A minibinder for a cyanobacterial anti-sigma factor antagonist

The target was an anti-sigma factor antagonist from Cyanophyceae, or possibly one domain of it.

Target sequence: MSTHTVLVPTTRILSATSTTDILCWVNQSLDNGATELLLDLRNVMFMDSCGLGTLVVALTRVQAMGGTFALCSLGGQARMLLEETDTEQMFTIYSDRQMFEQRLAVA

Starting binder sequence: SMSLEEGKEALREFLKEYFKKFKKAIKFIVKEIKEKPDDEKAKRFLYEAIKELVEQYSKNPEALIKALKEFEGDLDELVEFVEEILKEI

Structure prediction before any mutation:
Amino acid sequence: MSTHTVLVPTTRILSATSTTDILCWVNQSLDNGATELLLDLRNVMFMDSCGLGTLVVALTRVQAMGGTFALCSLGGQARMLLEETDTEQMFTIYSDRQMFEQRLAVA
Amino acid sequence: SMSLEEGKEALREFLKEYFKKFKKAIKFIVKEIKEKPDDEKAKRFLYEAIKELVEQYSKNPEALIKALKEFEGDLDELVEFVEEILKEI
């Protein structure tokens, strides 16, 4: 049985101010044995270099522990940035949280 | 014990392996930092992110962290160090 956890940042801009909350959530989730982490970006429309770096670090950290780090509800400039930097294909991306939860029910 | 120069070389090799997978993303980060050189938040983020990567994934984090701290007094040197790594990968 996989253990999952979800974080829904409330900021419209993923930036340096987001890093602590996201990485703390990742660390706590992995320490608690979670193997499926979802970052729900429904409120996020913009992302700067610190935001992008945070996602890359989170992905790497979760993968190092054998887990899956996924995104959902990706839109706005944030989606375009992941495409431009060739990082979109590195993430598991769902259209929304419901799709993620449906995938867990089938697995 | 490892000298600071040996630690800096080890840090460089560690980051080369990590940055190969994310070269364009790291280039974007460096480009944005250089476009706003008075924005110390992005430079500080880069420093703290590298510190966390070393702590989480290095087999010898103490030596690499010691080397990384040499950049703490001048974060522009850290940005140049990362830029040099990007040119090699």
């Amino acid at each position: 049985m996989s253990t999952h956890t979800v974080l829904v940042p409330t900021t419209r801009i993923l930036s340096a101010t987001s890093t602590t909350d996201i990485l703390c959530w990742v660390n706590q989730s992995l320490d608690n044995g979670a193997t499926e982490l979802l970052l729900d970006l429904r409120n996020v429309m913009f992302m700067d270099s610190c935001g992008l770096g945070t996602l890359v670090v989170a992905l790497t950290r979760v993968q190092a522990m054998g887990g899956t780090f996924a995104l959902c509800s990706l839109g706005g400039q944030a989606r375009m940035l992941l495409e431009e930097t060739d990082t979109e294909q590195m993430f598991t991306i769902y259209s929304d949280r419901q799709m993620f939860e449906q995938r867990l029910a089938v697995a | 014990s490892m000298s600071l120069e040996e630690g800096k070389e080890a840090l460089r090799e560690f980051l080369k392996e990590y940055f190969k997978k994310f070269k364009k993303a790291i280039k974007f980060i460096v480009k944005e930092i250089k476009e706003k050189p008075d924005d110390e938040k992005a430079k500080r983020f880069l420093y703290e992110a590298i510190k966390e990567l070393v702590e989480q994934y290095s087999k010898n984090p103490e030596a690499l962290i010691k080397a990384l701290k040499e950049f703490e007094g001048d974060l522009d040197e850290l940005v140049e160090f990362v830029e040099e790594i990007l040119k090699e990968i």

The target's site was mostly helical. It combined hydrophobic side chains, including Leu52, Val56, Val57, Leu59, Leu81 and Met90, with smaller residues such as Ser49, Cys50, Gly53 and Thr60. Its charged residues included Arg61 and, in a loop, Asp86.

The 89-residue binder met this surface with its first two helices. Each mutant was made from the best design so far, called the reference, and compared with it; every edit was to the binder. All complexes described here were modelled, so both structures and outcomes are predictions rather than measurements.

1. The first mutant changed Phe28 to Leu, Glu32 to Ser, Glu52 to Lys and Leu53 to Lys. The model suggested that these edits left affinity lower than before. On the binder's first helix, Phe28 had rested against target Ser49, Leu81 and Thr85, and Glu32 had hydrogen-bonded to target Ser49. On the second, Glu52 had formed a salt bridge with target Arg61, which lysine might repel. The mutant could not be placed reliably, so its contacts were unknown.

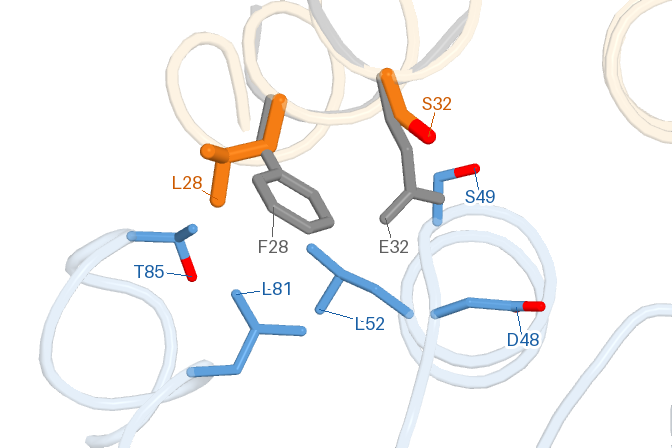
Phe28 to Leu and Glu32 to Ser are overlaid on the earlier pose near target Ser49, Leu81 and Thr85, with old side chains gray, new ones orange and target residues blue. Here and below, any dashes link polar atoms that lie close in one sampled model; the discussion ignores those that don't recur across predictions.

2. This mutant combined Lys24 to Arg, Phe28 to Asp, Glu32 to Arg and Tyr57 to Arg. The predicted effect on binding was negative. Binder Tyr57 had lain against target Thr60 and Ala64, hydrogen-bonding to the threonine's backbone. No dependable complex emerged, but a carboxylate in place of the ring beside target Leu81 was one plausible liability, since burying a charge is costly.

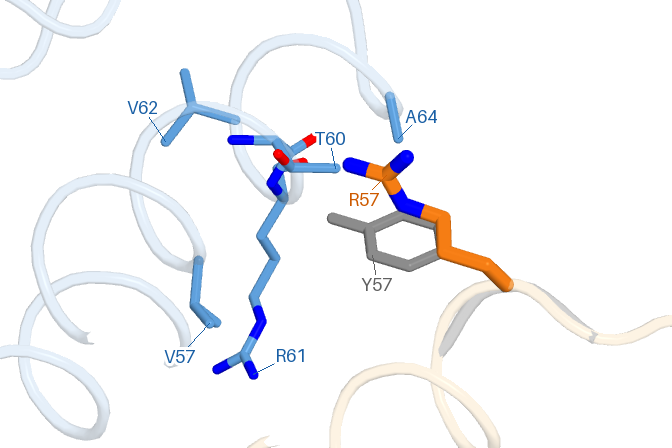
Tyr57 to Arg is overlaid on the earlier pose near target Thr60, Arg61 and Ala64.

3. Next came Phe28 to Met, Glu32 to Arg, Ala49 to Arg and Glu52 to Tyr. Of the reference and this mutant, the better predicted binder was the reference. Binder Ala49 had only grazed target Val57. Although the new arrangement was uncertain, arginine there may have caused crowding, and tyrosine could not reproduce the charge pairing with target Arg61.

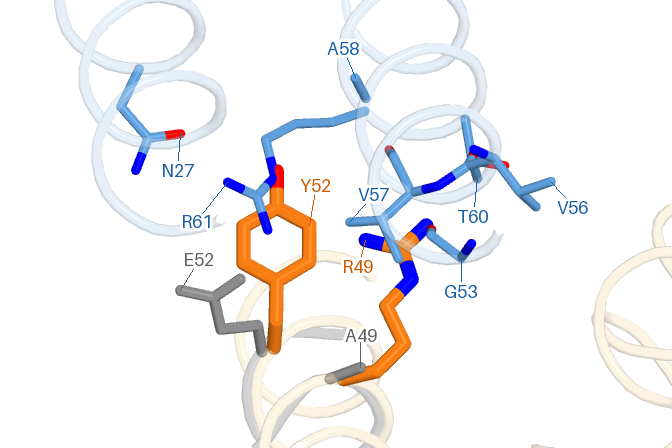
Glu52 to Tyr and Ala49 to Arg are overlaid on the earlier pose near target Val57 and Arg61.

4. The edits were Lys24 to Arg and Tyr57 to Ser. The model put affinity about where it had been, and neither was kept. Like lysine, binder Arg24 lay against target Thr85 and Asp86 and formed a salt bridge to the aspartate. Binder Ser57 lost the tyrosine's contacts with target Thr60 and Ala64, suggesting that they contributed little, unless the arginine compensated.

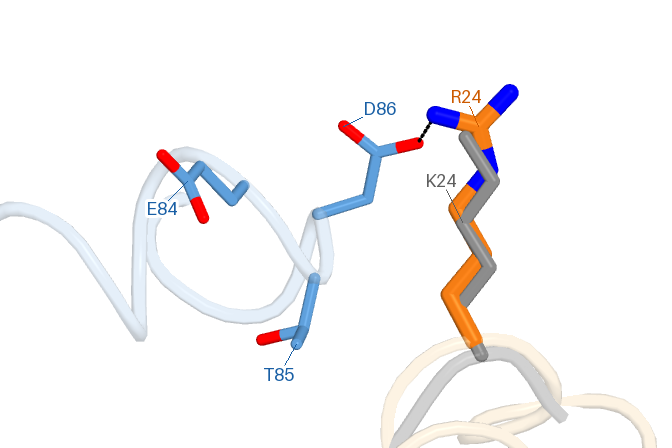
Lys24 to Arg is shown beside target Glu84, Thr85 and Asp86.

5. This mutant carried Tyr18 to Gln, Lys24 to Arg, Ala42 to Ile and Leu53 to Phe. Their computed effect on binding was negative. Binder Tyr18 and Leu53 had made no consistent target contact, while Ala42 had brushed target Cys50. Added bulk on the second helix might have interfered, but without a trustworthy placement the contacts did not explain the loss.

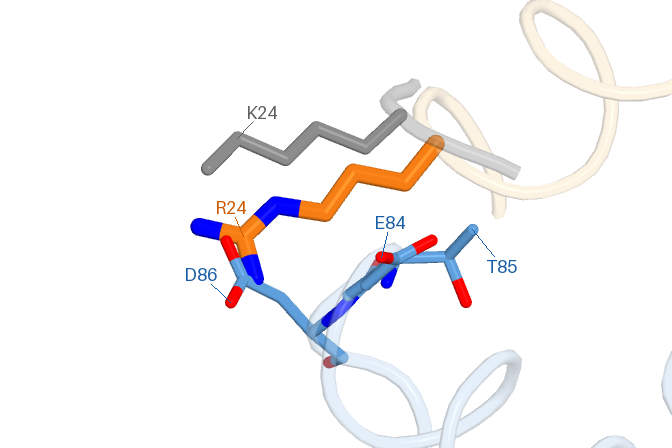
Lys24 to Arg is overlaid on the earlier pose near target Thr85 and Asp86.

6. Leu53 to Ile was paired with Glu77 to Lys. The better predicted binder was the mutant, which became the reference with both edits. Binder Ile53 packed against target Val57, which leucine had not steadily engaged, while position 77, on the fourth helix, had no lasting target contact before or after. Branching nearer the backbone may have fitted the valine better, though the charge reversal could also have contributed.

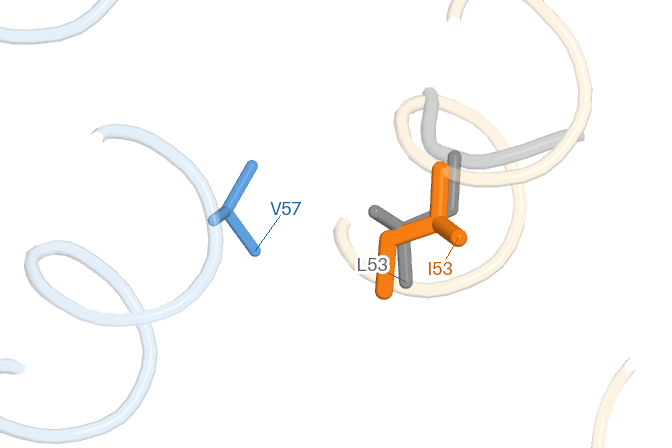
Leu53 to Ile is shown beside target Val57.

7. The sole edit was Lys24 to Leu. The model suggested that it lowered affinity. Lysine had leaned on target Thr85 and paired its charge with target Asp86, whereas leucine could offer only hydrocarbon. The mutant's position was unresolved, but this isolated edit, together with the apparent tolerance of arginine in mutant 4, pointed to a preference for positive charge here.

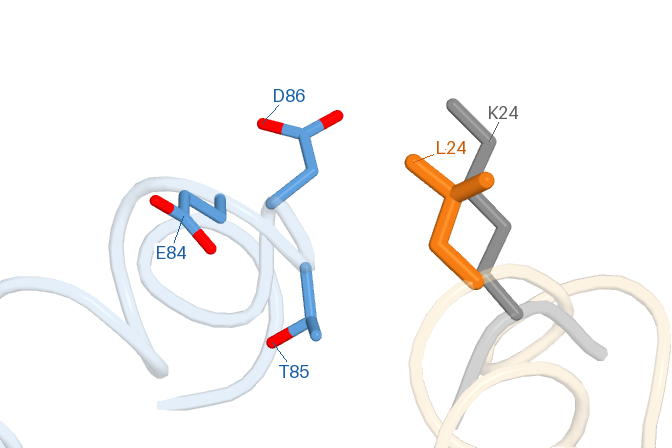
Lys24 to Leu is shown with target Glu84, Thr85 and Asp86.

8. This mutant joined Lys24 to Leu with Phe28 to Val, Ala42 to Lys and Phe45 to Ser. The predicted effect was strongly negative. In the reference, Phe28 touched target Ser49, Leu52, Leu81 and Thr85, and Phe45 covered target Thr19, Cys50 and Gly53. No reliable complex was obtained, but removing both rings probably sacrificed packing on top of the lost salt bridge.

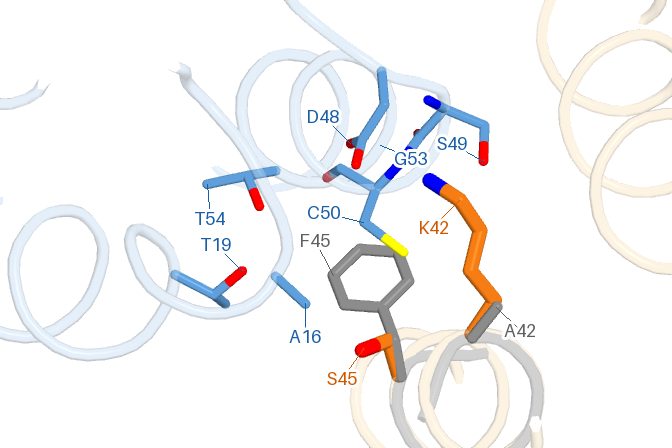
Phe45 to Ser and Ala42 to Lys are overlaid on the earlier pose near target Thr19, Cys50 and Gly53.

9. The edits were Glu32 to Lys, Phe45 to Leu, Glu52 to Asp and Gln56 to Leu. Of the two designs, the reference was expected to bind far better. Binder Glu52 and Gln56 had both engaged target Arg61, which a shorter aspartate might struggle to reach. Leucine at 45 also lacked a flat face to lay over target Gly53. Both explanations remained tentative because the mutant had no well-defined placement.

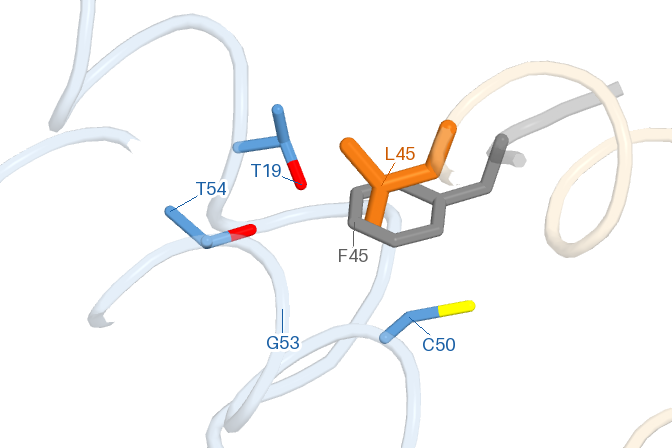
Phe45 to Leu is shown among target Thr19, Cys50, Gly53 and Thr54.

10. This mutant combined Phe14 to Leu, Tyr18 to Phe, Glu35 to Ala and Tyr57 to Leu. The model suggested much higher affinity, and all four edits passed into the reference. Binder Tyr18 had by now been touching and hydrogen-bonding to target Thr60; Phe18 gave up that bond but packed against target Val56 as well as Thr60. Binder Leu57 preserved the tyrosine's contact with that threonine, and Ile53 now reached it too. Positions 14 and 35 made no steady target contact in either design. A more continuous hydrophobic patch was a plausible cause, though no edit was isolated.

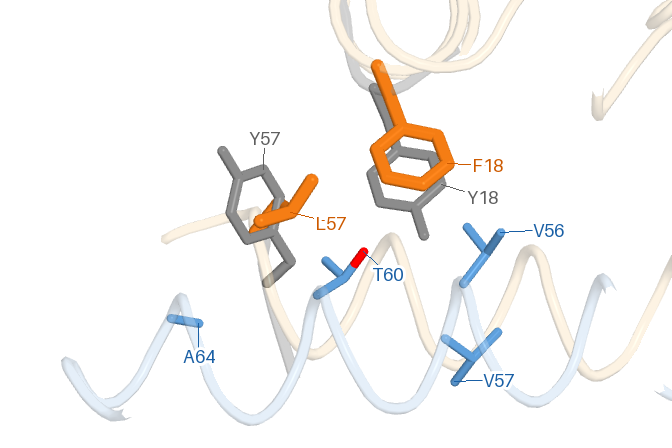
Tyr18 to Phe and Tyr57 to Leu are shown with target Val56, Val57, Thr60 and Ala64.

11. Next came Phe18 to His, Lys21 to Gln, Lys24 to Arg and Phe45 to Thr. The computed effect on binding was strongly negative. Binder Lys21 had only skimmed target Met90, whereas the phenylalanines had covered the surfaces around target Val56 and Gly53. Their smaller, more polar replacements seemed the likelier cause, although the mutant's contacts could not be established.

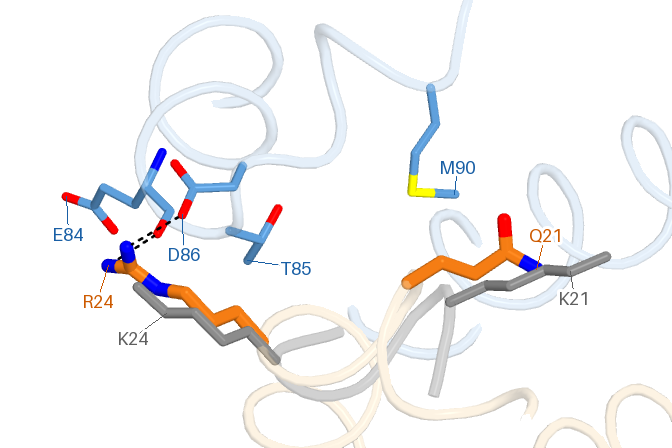
Lys24 to Arg and Lys21 to Gln are shown near target Thr85, Asp86 and Met90.

12. Lys24 to Tyr was paired with Ala25 to Asn. The better predicted binder was the reference, by a wide margin. Binder Ala25 had sat lightly against target Leu52, Thr85 and Thr87. With no credible new geometry to inspect, a reasonable inference was that asparagine fitted this spot poorly while tyrosine forfeited the salt bridge to target Asp86.

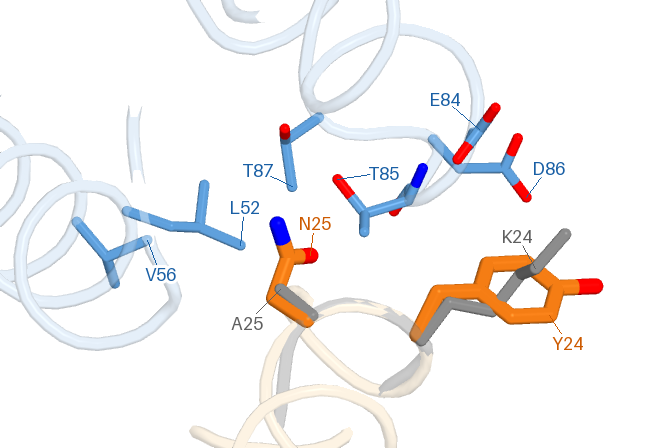
Ala25 to Asn and Lys24 to Tyr are overlaid on the earlier pose near target Leu52, Asp86 and Thr87.

13. The edits were Phe22 to Leu and Gln56 to Met. The model left affinity lower than before. Binder Leu22 still touched target Val56 and Met90 but no longer reached target Leu59. Binder Met56 added target Thr60 to the existing contact with Arg61, yet binder Glu52 and Ile53 both came away from target Val57. The new packing apparently did not repay these losses.

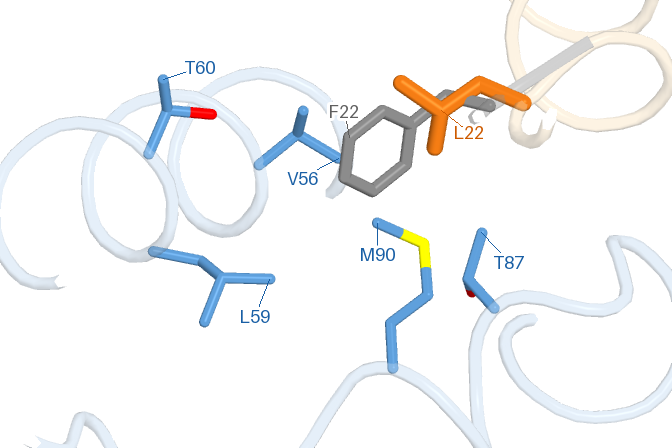
Phe22 to Leu is shown with target Val56, Leu59 and Met90.

14. The sole edit was Phe45 to His. Its predicted effect on binding was about neutral, and the reference kept phenylalanine. Where that ring had covered target Thr19, Cys50 and Gly53, histidine lay against target Ala16 and Cys50 and hydrogen-bonded to target Thr19 and Thr54. These threonines may have offset the cost of removing a polar ring from water.

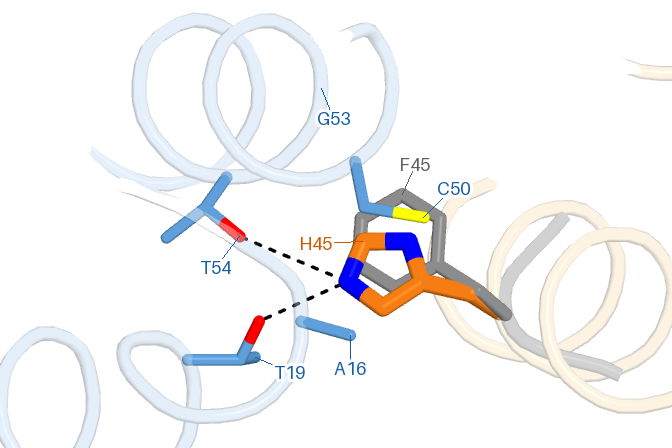
Phe45 to His is shown among target Ala16, Thr19, Cys50 and Thr54.

15. This mutant carried Phe18 to Leu and Ala25 to Met. Between it and the reference, the reference was predicted to bind far better. Binder Met25 packed against target Leu52, Val56 and Thr87, going well beyond alanine's light touch. However, binder Leu18 lost hold of the target, Phe22 left target Leu59, and Ile53 left target Val57 and Thr60. Methionine may have wedged the surfaces apart, leucine may have fallen short, or both.

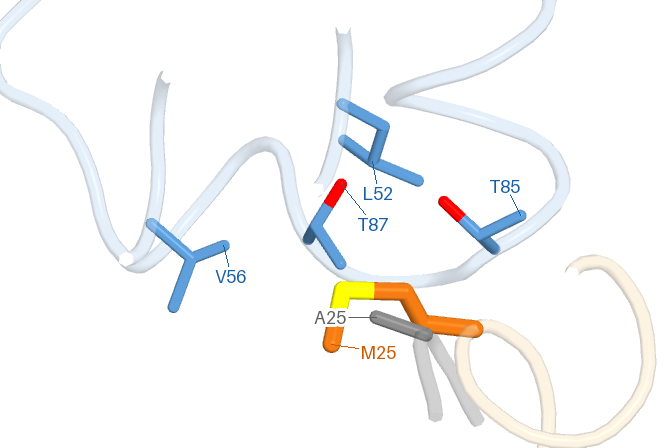
Ala25 to Met is shown with target Leu52, Val56, Thr85 and Thr87.

16. Phe18 to Asn came with Phe28 to Leu. The model suggested much lower affinity. Binder Asn18 did not maintain the packing against target Val56 and Thr60, and Leu28 kept target Ser49 but lost Leu81 and Thr85. Elsewhere, binder Phe22 parted from target Leu59, Ile53 parted from target Val57, and Glu52 lost its salt bridge. The large rings may therefore have helped seat both helices.

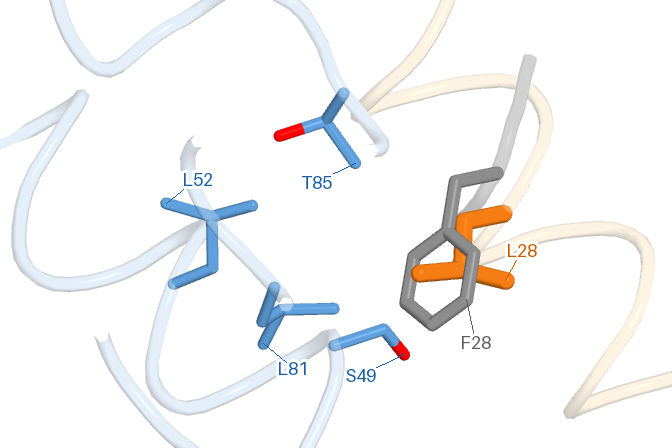
Phe28 to Leu is shown with target Ser49, Leu52, Leu81 and Thr85.

17. The sole edit was Gln56 to Thr. Its computed effect on binding was positive, and the mutant became the reference. Glutamine had rested against target Arg61, while threonine engaged target Thr60 as well. A short, branched side chain has less flexibility to lose on binding, which may have favored it at this spot on the second helix.

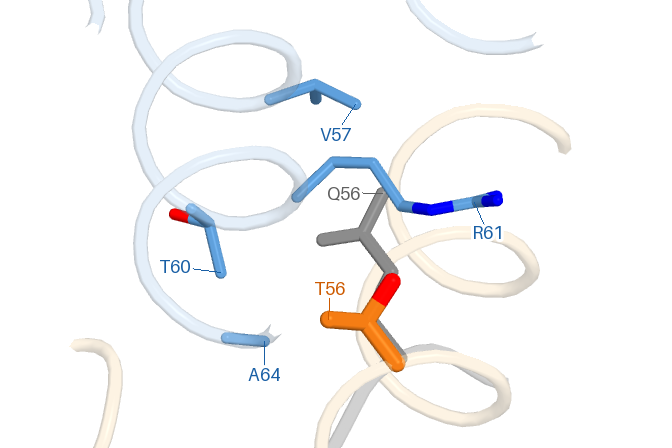
Gln56 to Thr is shown beside target Thr60 and Arg61.

18. This mutant combined Ile29 to Tyr, Ala42 to Val, Ala49 to Ile and Thr56 to Tyr. The better predicted binder was the reference, by far. Binder Ile29 had touched target Ser49, the alanines had grazed target Cys50 and Val57, and Thr56 had met target Thr60 and Arg61. Every edit added bulk, so crowding was plausible, though the complex was too uncertain to locate a clash.

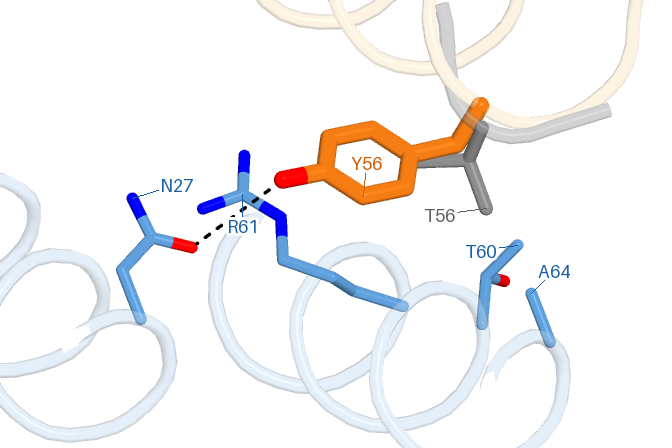
Thr56 to Tyr is shown near target Thr60, Arg61 and Ala64.

19. The edits were Ala25 to Pro and Thr56 to Gln. The model suggested that they left affinity far lower. Binder Pro25 packed against target Leu52, and Gln56 retained target Thr60 and Arg61 while adding a hydrogen bond to the arginine's backbone, so contacts alone did not explain the drop. Proline lacks a backbone amide hydrogen and may have disturbed the first helix, while glutamine undid the edit from mutant 17.

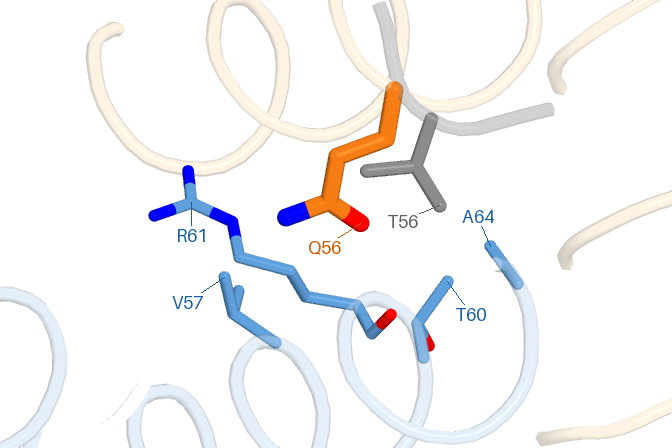
Thr56 to Gln is shown beside target Thr60 and Arg61.

The best design overall was mutant 17, which had a confidently modelled interface and was predicted to bind far better than the start. It carried Phe14 to Leu, Tyr18 to Phe, Glu35 to Ala, Leu53 to Ile, Gln56 to Thr, Tyr57 to Leu and Glu77 to Lys.

Final binder sequence: SMSLEEGKEALRELLKEFFKKFKKAIKFIVKEIKAKPDDEKAKRFLYEAIKEIVETLSKNPEALIKALKEFEGDLDKLVEFVEEILKEI

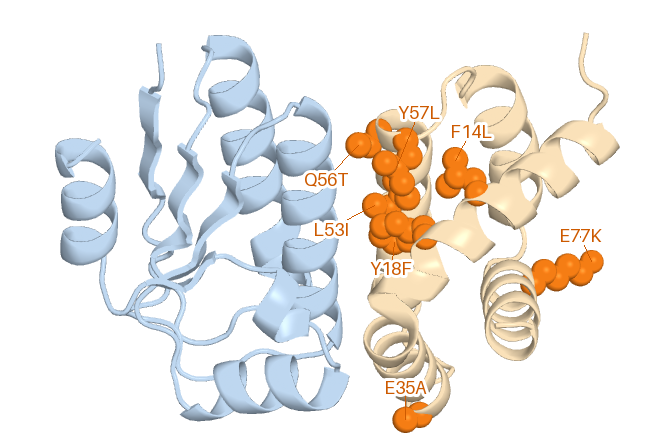
The whole final complex is shown with the target pale blue, the binder pale orange and side chains that differ from the start as orange spheres.

On the binder's first helix, the predictions favored phenylalanines at 18 and 22 over target Val56, Leu59, Thr60 and Met90, and another at 28 against target Ser49, Leu81 and Thr85. They favored a positive side chain at 24 facing target Asp86, with binder Ile29 and Glu32 remaining beside target Ser49.

On the second helix, they favored a flat ring at 45, either phenylalanine or histidine, near target Cys50, and glutamate at 52 opposite target Arg61. Branched binder residues Ile53, Thr56 and Leu57 completed the packing around target Thr60.

The predictions disfavored removing the charge at 24. Less certainly, because the edits came in groups, they also disfavored non-aromatic replacements for the interface phenylalanines, changes to Glu32 or Glu52, proline at 25, and larger side chains in place of binder Ala25, Ala42 and Ala49.